# A minibinder against ribosome hibernation promoting factor

The binder covers a mostly helical surface of ribosome hibernation promoting factor from Gammaproteobacteria. Tyrosine, proline and aliphatic side chains form a nonpolar patch, bordered by lysines and acidic residues. Every structure and binding outcome described here is computed rather than measured.

Target sequence: MKINVQTHHVSITEDSRKEIEGKFDKVASHFPQLISCDIIITKEHGEHEVEIFTNYEGVRVSAKSNNDVMYPAIAGALKKLEAGLRNRKGQLKSDLHEKPTSTKPEIASDIIQEMKLV

Starting binder, 78 residues: SRVRRRARRAAARAERRGLSEAEAYRVGSRILREVARDGGTGEELQIVHFIFSDLFPDPDSVDFRAFERELKRVLRQA

Computed backbone of the complex, before any changes:
């Protein structure tokens, strides 16, 4: 997976860049469909904002985290990205055109019965 | 670095043993304090936290937040 790290008003060492990339490569092992991730680290007013963008199966997935310490901001954003990727993976496993939802029990009950007959 | 390798070994061991988030917090916090005592840099302390973050699947857990607070406490004293 290609990992692009951009920084604004903050510097990272090459060793730090490698550590970040290694952490993201570990995530990619669970989502082999990922081709690239863009990581944007911005420091303003003593706060780090980390934003991550990727494309999973044709859909953009992103996450953002803020922290006064840089690595916690990165870790927080990555954990949110993982949660978003897991959620998107679950949606793709439901490859029926209609999603089985239970917000309207009468309608959802009818849909569930039809799915069981397949 | 030696700090990085130590943190990776300890995190891998914790994962193999299936430590809870509370146990991961205790182990990670001990390593943070030891690295700080031994003259570790602020970056090294953050790397320990970063490596151990894999042991906390819930980013909103009490133990993960406590681990972040411990990192910040140790950074202020370093």

The binder meets this surface mainly through helices 3 and 4 and the loop between them, while arginines on helix 1 reach target Glu19. Each design is made from the best design so far.

## Design 1: p.His49Phe

The p.His49Phe variant is predicted to gain affinity. On binder helix 3, both histidine and phenylalanine rest against target Pro72. A nonpolar ring plausibly suits the proline better and costs less to remove from water. Phe49 is carried forward.

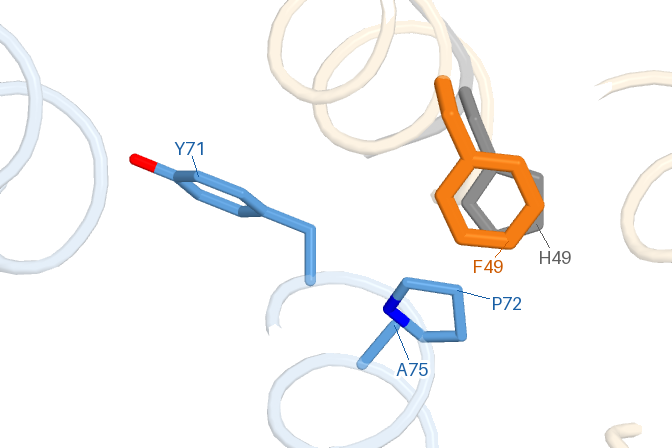
Binder p.His49Phe, with the old side chain gray, the new one orange, and target Tyr71, Pro72 and Ala75 blue. Only one of the repeated predictions is pictured each time, with dashes for its possible hydrogen bonds; the text counts only contacts that most of the models share.

## Design 2: p.Ile47Glu and p.Ser53Asp

After p.Ile47Glu and p.Ser53Asp, predicted affinity is lower. Binder Asp53 adds salt bridges to target Lys23 and Lys79, while Glu47 keeps isoleucine's contact with target Tyr71. Placing a charge against that ring may outweigh the new bridges, but the effects are not separated. The pair is dropped.

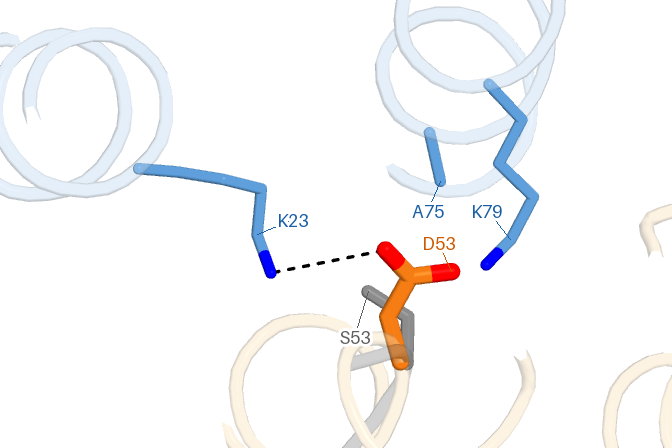
Binder p.Ser53Asp with target Lys23, Ala75 and Lys79.

## Design 3: p.Phe56Val

Judged against the best design so far, p.Phe56Val confers greatly diminished predicted binding. This loop position loses its backbone hydrogen bond to target Lys79, and binder Phe64 also leaves that lysine. The large ring may hold the loop in shape, and it is retained.

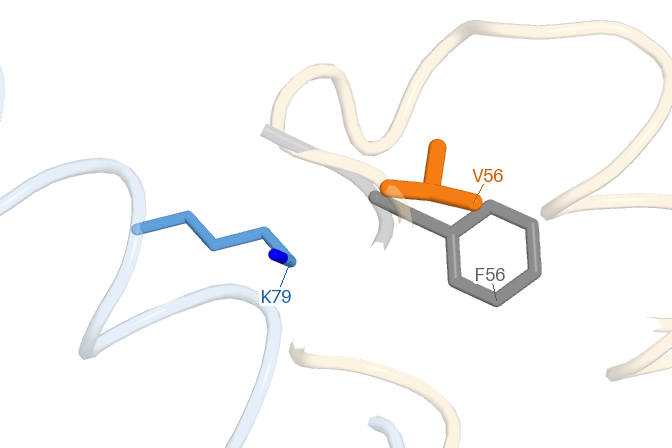
Binder p.Phe56Val with target Lys79.

## Design 4: p.Phe49Val

Relative to the best design so far, p.Phe49Val is expected to bind far worse. The binder's phenylalanine covers target Pro72, whereas valine makes no lasting contact, presumably because it is too short. Phe49 stays.

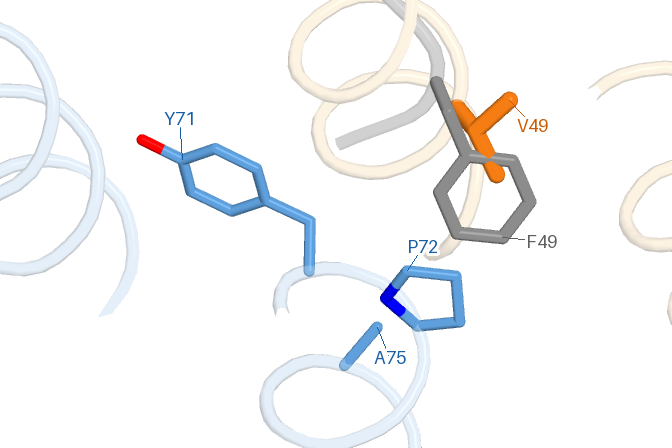
Binder p.Phe49Val with target Tyr71, Pro72 and Ala75.

## Design 5: p.Ser53Glu, p.Phe56Leu and p.Glu68Phe

The variant with p.Ser53Glu, p.Phe56Leu and p.Glu68Phe is modelled as a severely compromised binder. Beforehand, binder Ser53 and Phe56 hydrogen-bond through their backbones to target Lys79, and binder Glu68 meets target Asn67 and Pro72. The variant cannot be placed reliably on the target, so contacts cannot explain the loss. It is set aside.

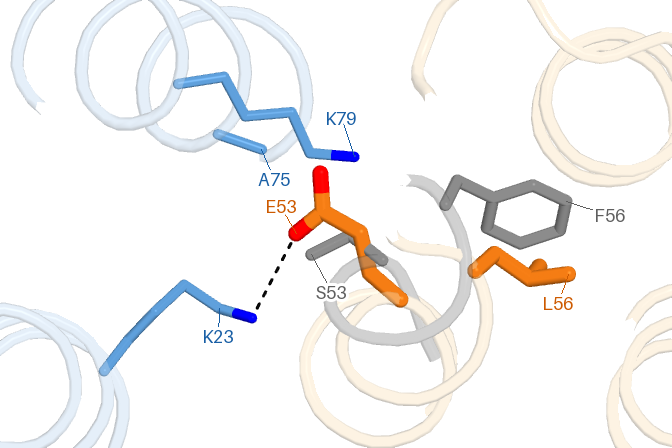
Binder p.Ser53Glu and p.Phe56Leu with target Lys23, Ala75 and Lys79.

## Design 6: p.Phe50Ile

The p.Phe50Ile variant is predicted to lose much of its affinity. Binder Phe50 lies among target Glu19, Ile20, Lys23, Tyr71, Ile74 and Ala75. Isoleucine no longer reaches Glu19, Ile20 or Ala75, suggesting that it underfills this pocket. Phe50 stays.

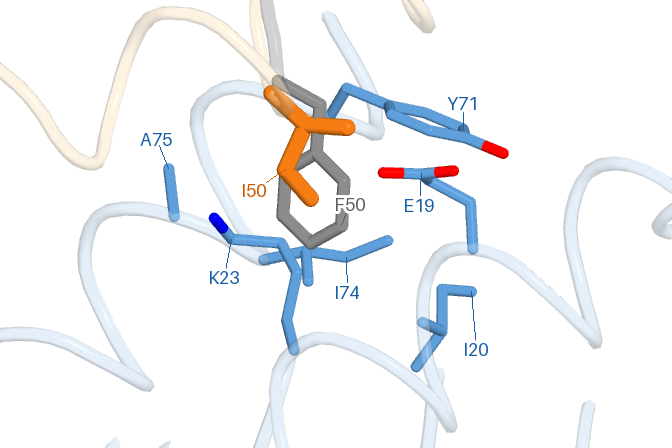
Binder p.Phe50Ile with target Glu19, Ile20, Lys23, Tyr71, Ile74 and Ala75.

## Design 7: p.Glu43Met, p.Ser53Asp and p.Phe64His

After p.Glu43Met, p.Ser53Asp and p.Phe64His, computed affinity is about the same. Binder Met43 trades hydrogen bonds to target Thr13 and Ser16 for contact with Tyr71. Binder Asp53 again bridges target Lys23 and Lys79, but His64 only grazes Lys79, where phenylalanine rested. Gains and losses may cancel, and nothing is carried forward.

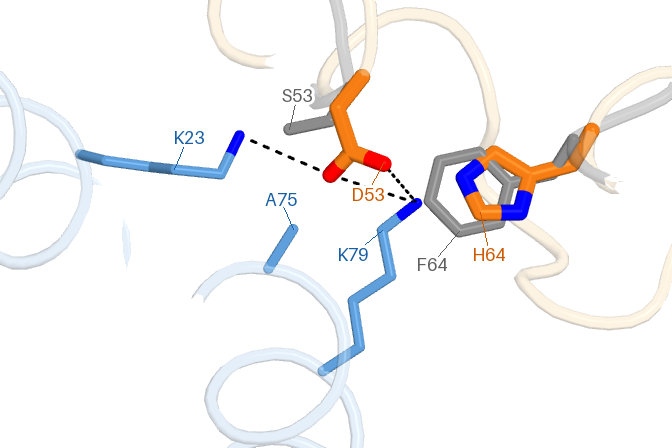
Binder p.Ser53Asp and p.Phe64His with target Lys23, Ala75 and Lys79.

## Design 8: p.Glu15Trp, p.Glu43Thr and p.Asp54Glu

Together, p.Glu15Trp, p.Glu43Thr and p.Asp54Glu confer much weaker predicted binding than the best design so far. Binder Trp15 finds no stable partner, and Thr43 loses the hydrogen bonds to target Thr13 and Ser16. Binder Glu54 keeps the salt bridges to target Lys23 and Lys26, though not the packing against Lys23. The whole binder also shifts, obscuring the cause. The set is dropped.

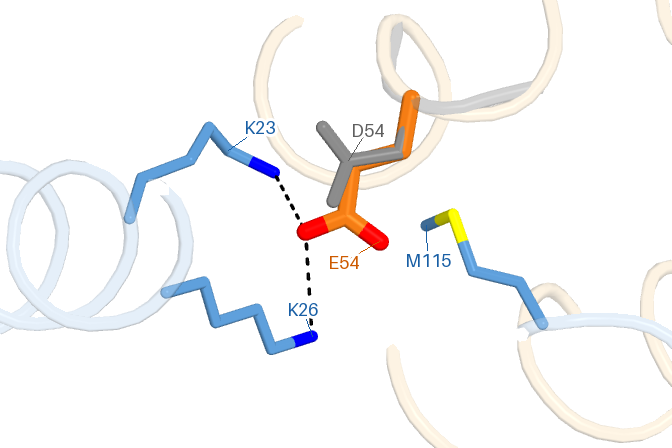
Binder p.Asp54Glu with target Lys23, Lys26 and Met115, the old binder superposed on the new pose.

## Design 9: p.Arg8Gly, p.Gln46Trp and p.Lys72Ser

The variant with p.Arg8Gly, p.Gln46Trp and p.Lys72Ser is expected to bind far worse than the best design so far. Binder Gly8 and Ser72 lose salt bridges to target Glu19 and Asp68, respectively. Binder Trp46 gives up a hydrogen bond to the backbone of target Tyr71 and reaches Ser16 and Glu19. Any of these changes could contribute, and none is kept.

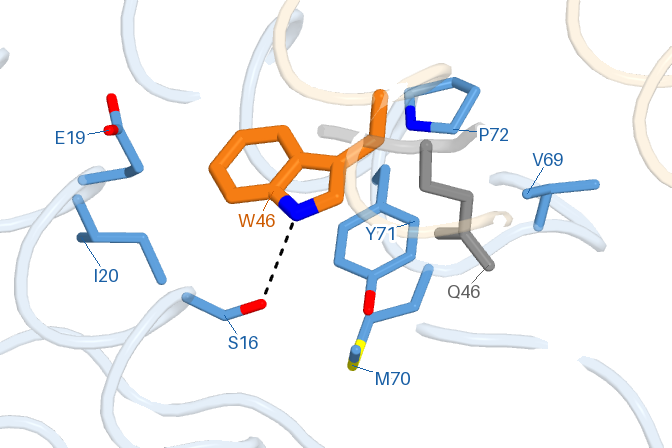
Binder p.Gln46Trp with target residues including Ser16, Glu19, Val69 and Tyr71.

## Design 10: p.Asp58Ser and p.Phe64Trp

The variant with p.Asp58Ser and p.Phe64Trp is modelled as an improved binder. On binder helix 4, Trp64 extends the contact with target Lys79 to Ala75 and Gly76, small residues that leave room for a broad ring. Binder Pro59 also gains contact with target Gly76 and Lys80. Neither residue at binder position 58 steadily touches the target, although an effect on loop shape is possible. Both substitutions are carried forward.

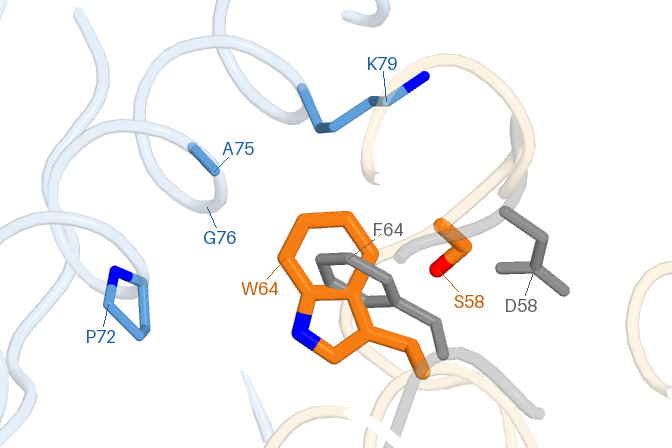
Binder p.Phe64Trp and p.Asp58Ser with target Pro72, Ala75, Gly76 and Lys79.

## Design 11: p.Glu43His, p.Ser53Asp and p.Glu68Asp

The variant with p.Glu43His, p.Ser53Asp and p.Glu68Asp is predicted to gain affinity. Binder His43 lies against target Asp15 and Tyr71 and hydrogen-bonds to Ser16 and Tyr71, perhaps also relieving repulsion from Asp15. Binder Asp53 pairs with target Lys23 and Lys79. The binder's shorter Asp68 keeps the hydrogen bond to target Asn67 but leaves Pro72. No single substitution can be credited, and all are carried forward.

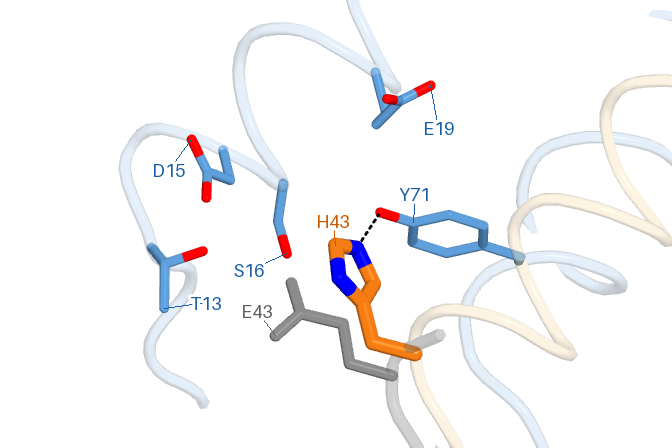
Binder p.Glu43His with target Thr13, Asp15, Ser16, Glu19 and Tyr71.

## Design 12: p.Leu71Asp

After p.Leu71Asp, predicted affinity is far lower. Binder Leu71 touches target Pro72, whereas aspartate makes no steady contact, and binder His43 also parts from target Asp15 and Tyr71. A short, charged side chain probably suits this nonpolar spot poorly. Leu71 stays.

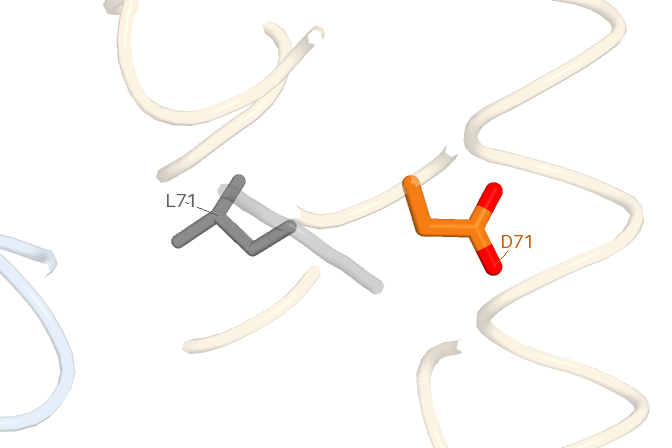
Binder p.Leu71Asp, the old binder superposed on the new pose, with no target residue near enough to draw.

## Design 13: p.His43Glu, p.Asp53Ser and p.Ser58Asp

Judged against the best design so far, the reversions p.His43Glu, p.Asp53Ser and p.Ser58Asp confer greatly diminished predicted binding. Binder Glu43 loses histidine's contacts with target Asp15 and Tyr71, binder Ser53 cannot form the lysine salt bridges, and Asp58 has no steady partner. This supports the three replaced residues as a group, and they remain.

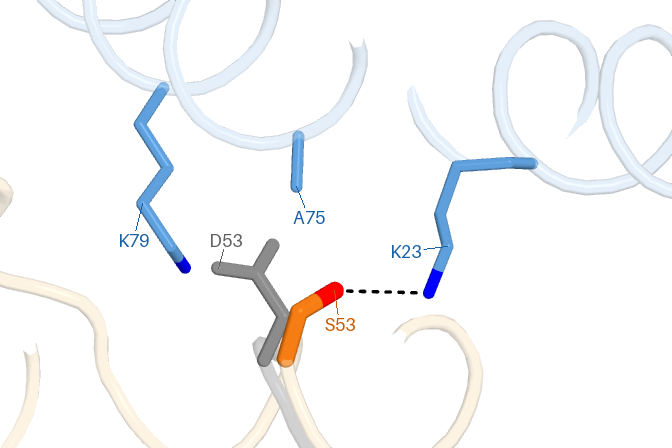
Binder p.Asp53Ser with target Lys23, Ala75 and Lys79.

## Design 14: p.Gln46Trp

Relative to the best design so far, p.Gln46Trp alone is expected to bind far worse. Tryptophan reaches target Ser16 and Glu19 but loses contact with Val69 and the hydrogen bond to the Tyr71 backbone. Binder His43 also stops resting against that tyrosine. Extra bulk apparently cannot replace a well-placed amide, so Gln46 stays.

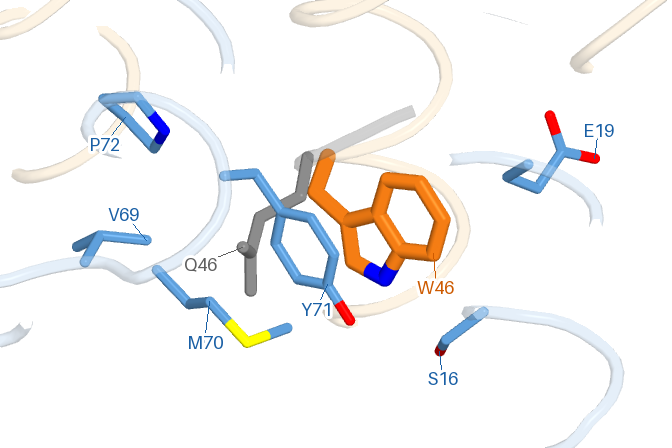
Binder p.Gln46Trp with target Ser16, Glu19, Val69, Met70, Tyr71 and Pro72.

## Design 15: p.Phe50Val

Variant p.Phe50Val is modelled as a severely compromised binder. Its position on the target is too uncertain to yield contacts. As with isoleucine, a smaller branched side chain probably fails to fill the space between the target helices. Phe50 is retained.

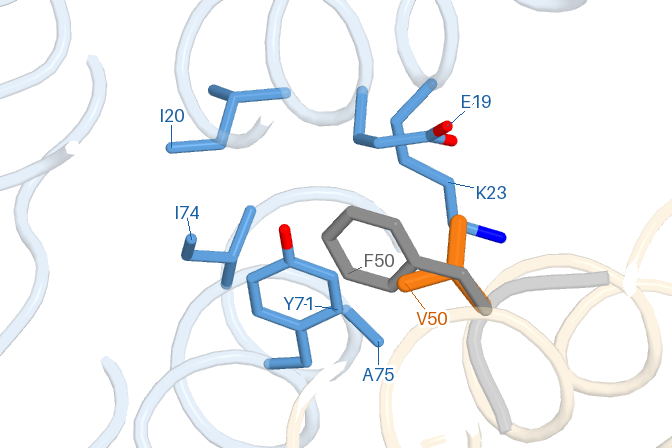
Binder p.Phe50Val superposed on the earlier pose, with target Glu19, Ile20, Lys23, Tyr71, Ile74 and Ala75.

## Design 16: p.Pro59Asn

The p.Pro59Asn variant is predicted to keep roughly the affinity of the best design so far. This loop position exchanges contact with target Lys79 for Gly76, suggesting that proline's rigidity is dispensable here. With no clear gain, Pro59 stays.

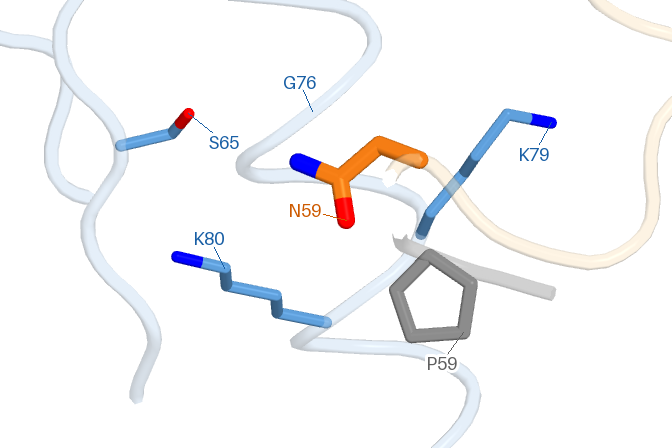
Binder p.Pro59Asn with target Ser65, Gly76, Lys79 and Lys80.

## Design 17: p.Phe49Leu and p.Leu75Met

After p.Phe49Leu and p.Leu75Met, computed affinity is far lower. Binder Leu49 still meets target Pro72, and Met75 still meets target Val69. Elsewhere, binder His43 leaves target Asp15 and binder Trp64 gains target Ala75. These modest changes do not explain so large a loss. The pair is dropped.

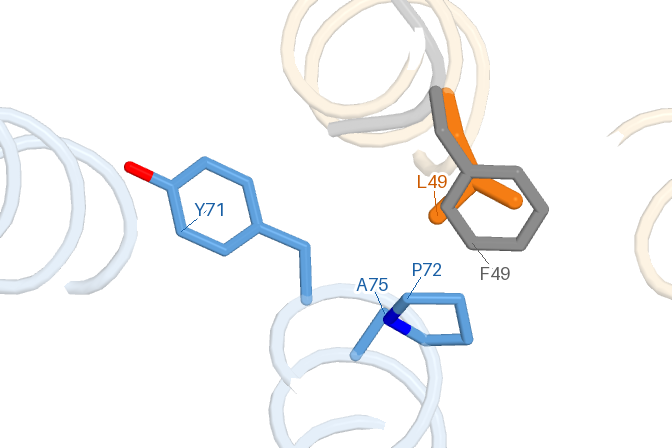
Binder p.Phe49Leu with target Tyr71, Pro72 and Ala75.

## What this target wants from a binder

Design 11 is the best overall and is predicted to bind far better than the start. It carries p.Glu43His, p.His49Phe, p.Ser53Asp, p.Asp58Ser, p.Phe64Trp and p.Glu68Asp.

Final sequence: SRVRRRARRAAARAERRGLSEAEAYRVGSRILREVARDGGTGHELQIVFFIFDDLFPSPDSVDWRAFDRELKRVLRQA

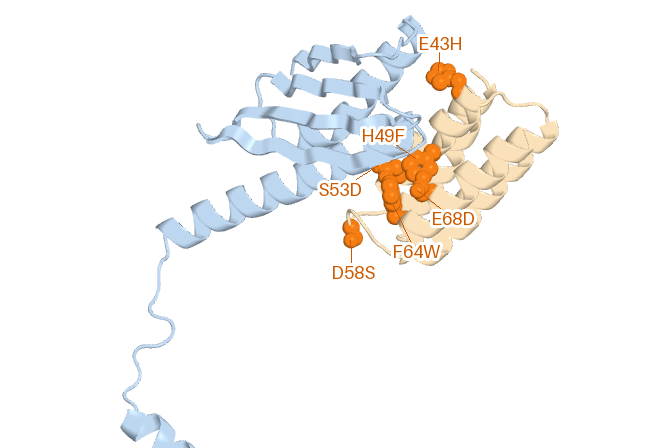
The final complex, with the target pale blue, the binder pale orange and side chains that differ from the start as orange spheres.

The predictions favor a nonpolar center, with binder Phe50 between the target helices and binder Phe49 and Leu71 against target Pro72. They also favor binder Gln46, whose amide meets the backbone of target Tyr71, and Phe56 in the binder loop. Single substitutions support each of these choices.

Around that center, the predictions favor binder His43 near target Ser16 and Tyr71, binder Asp53 between target Lys23 and Lys79, and binder Trp64 over target Gly76. This evidence is less direct, because each comes with other substitutions, and Asp53 also appears in designs that do not improve.

The changes to avoid, according to the predictions, are small branched side chains at binder positions 49, 50 and 56, a bulky ring at 46, and a negative charge at 71.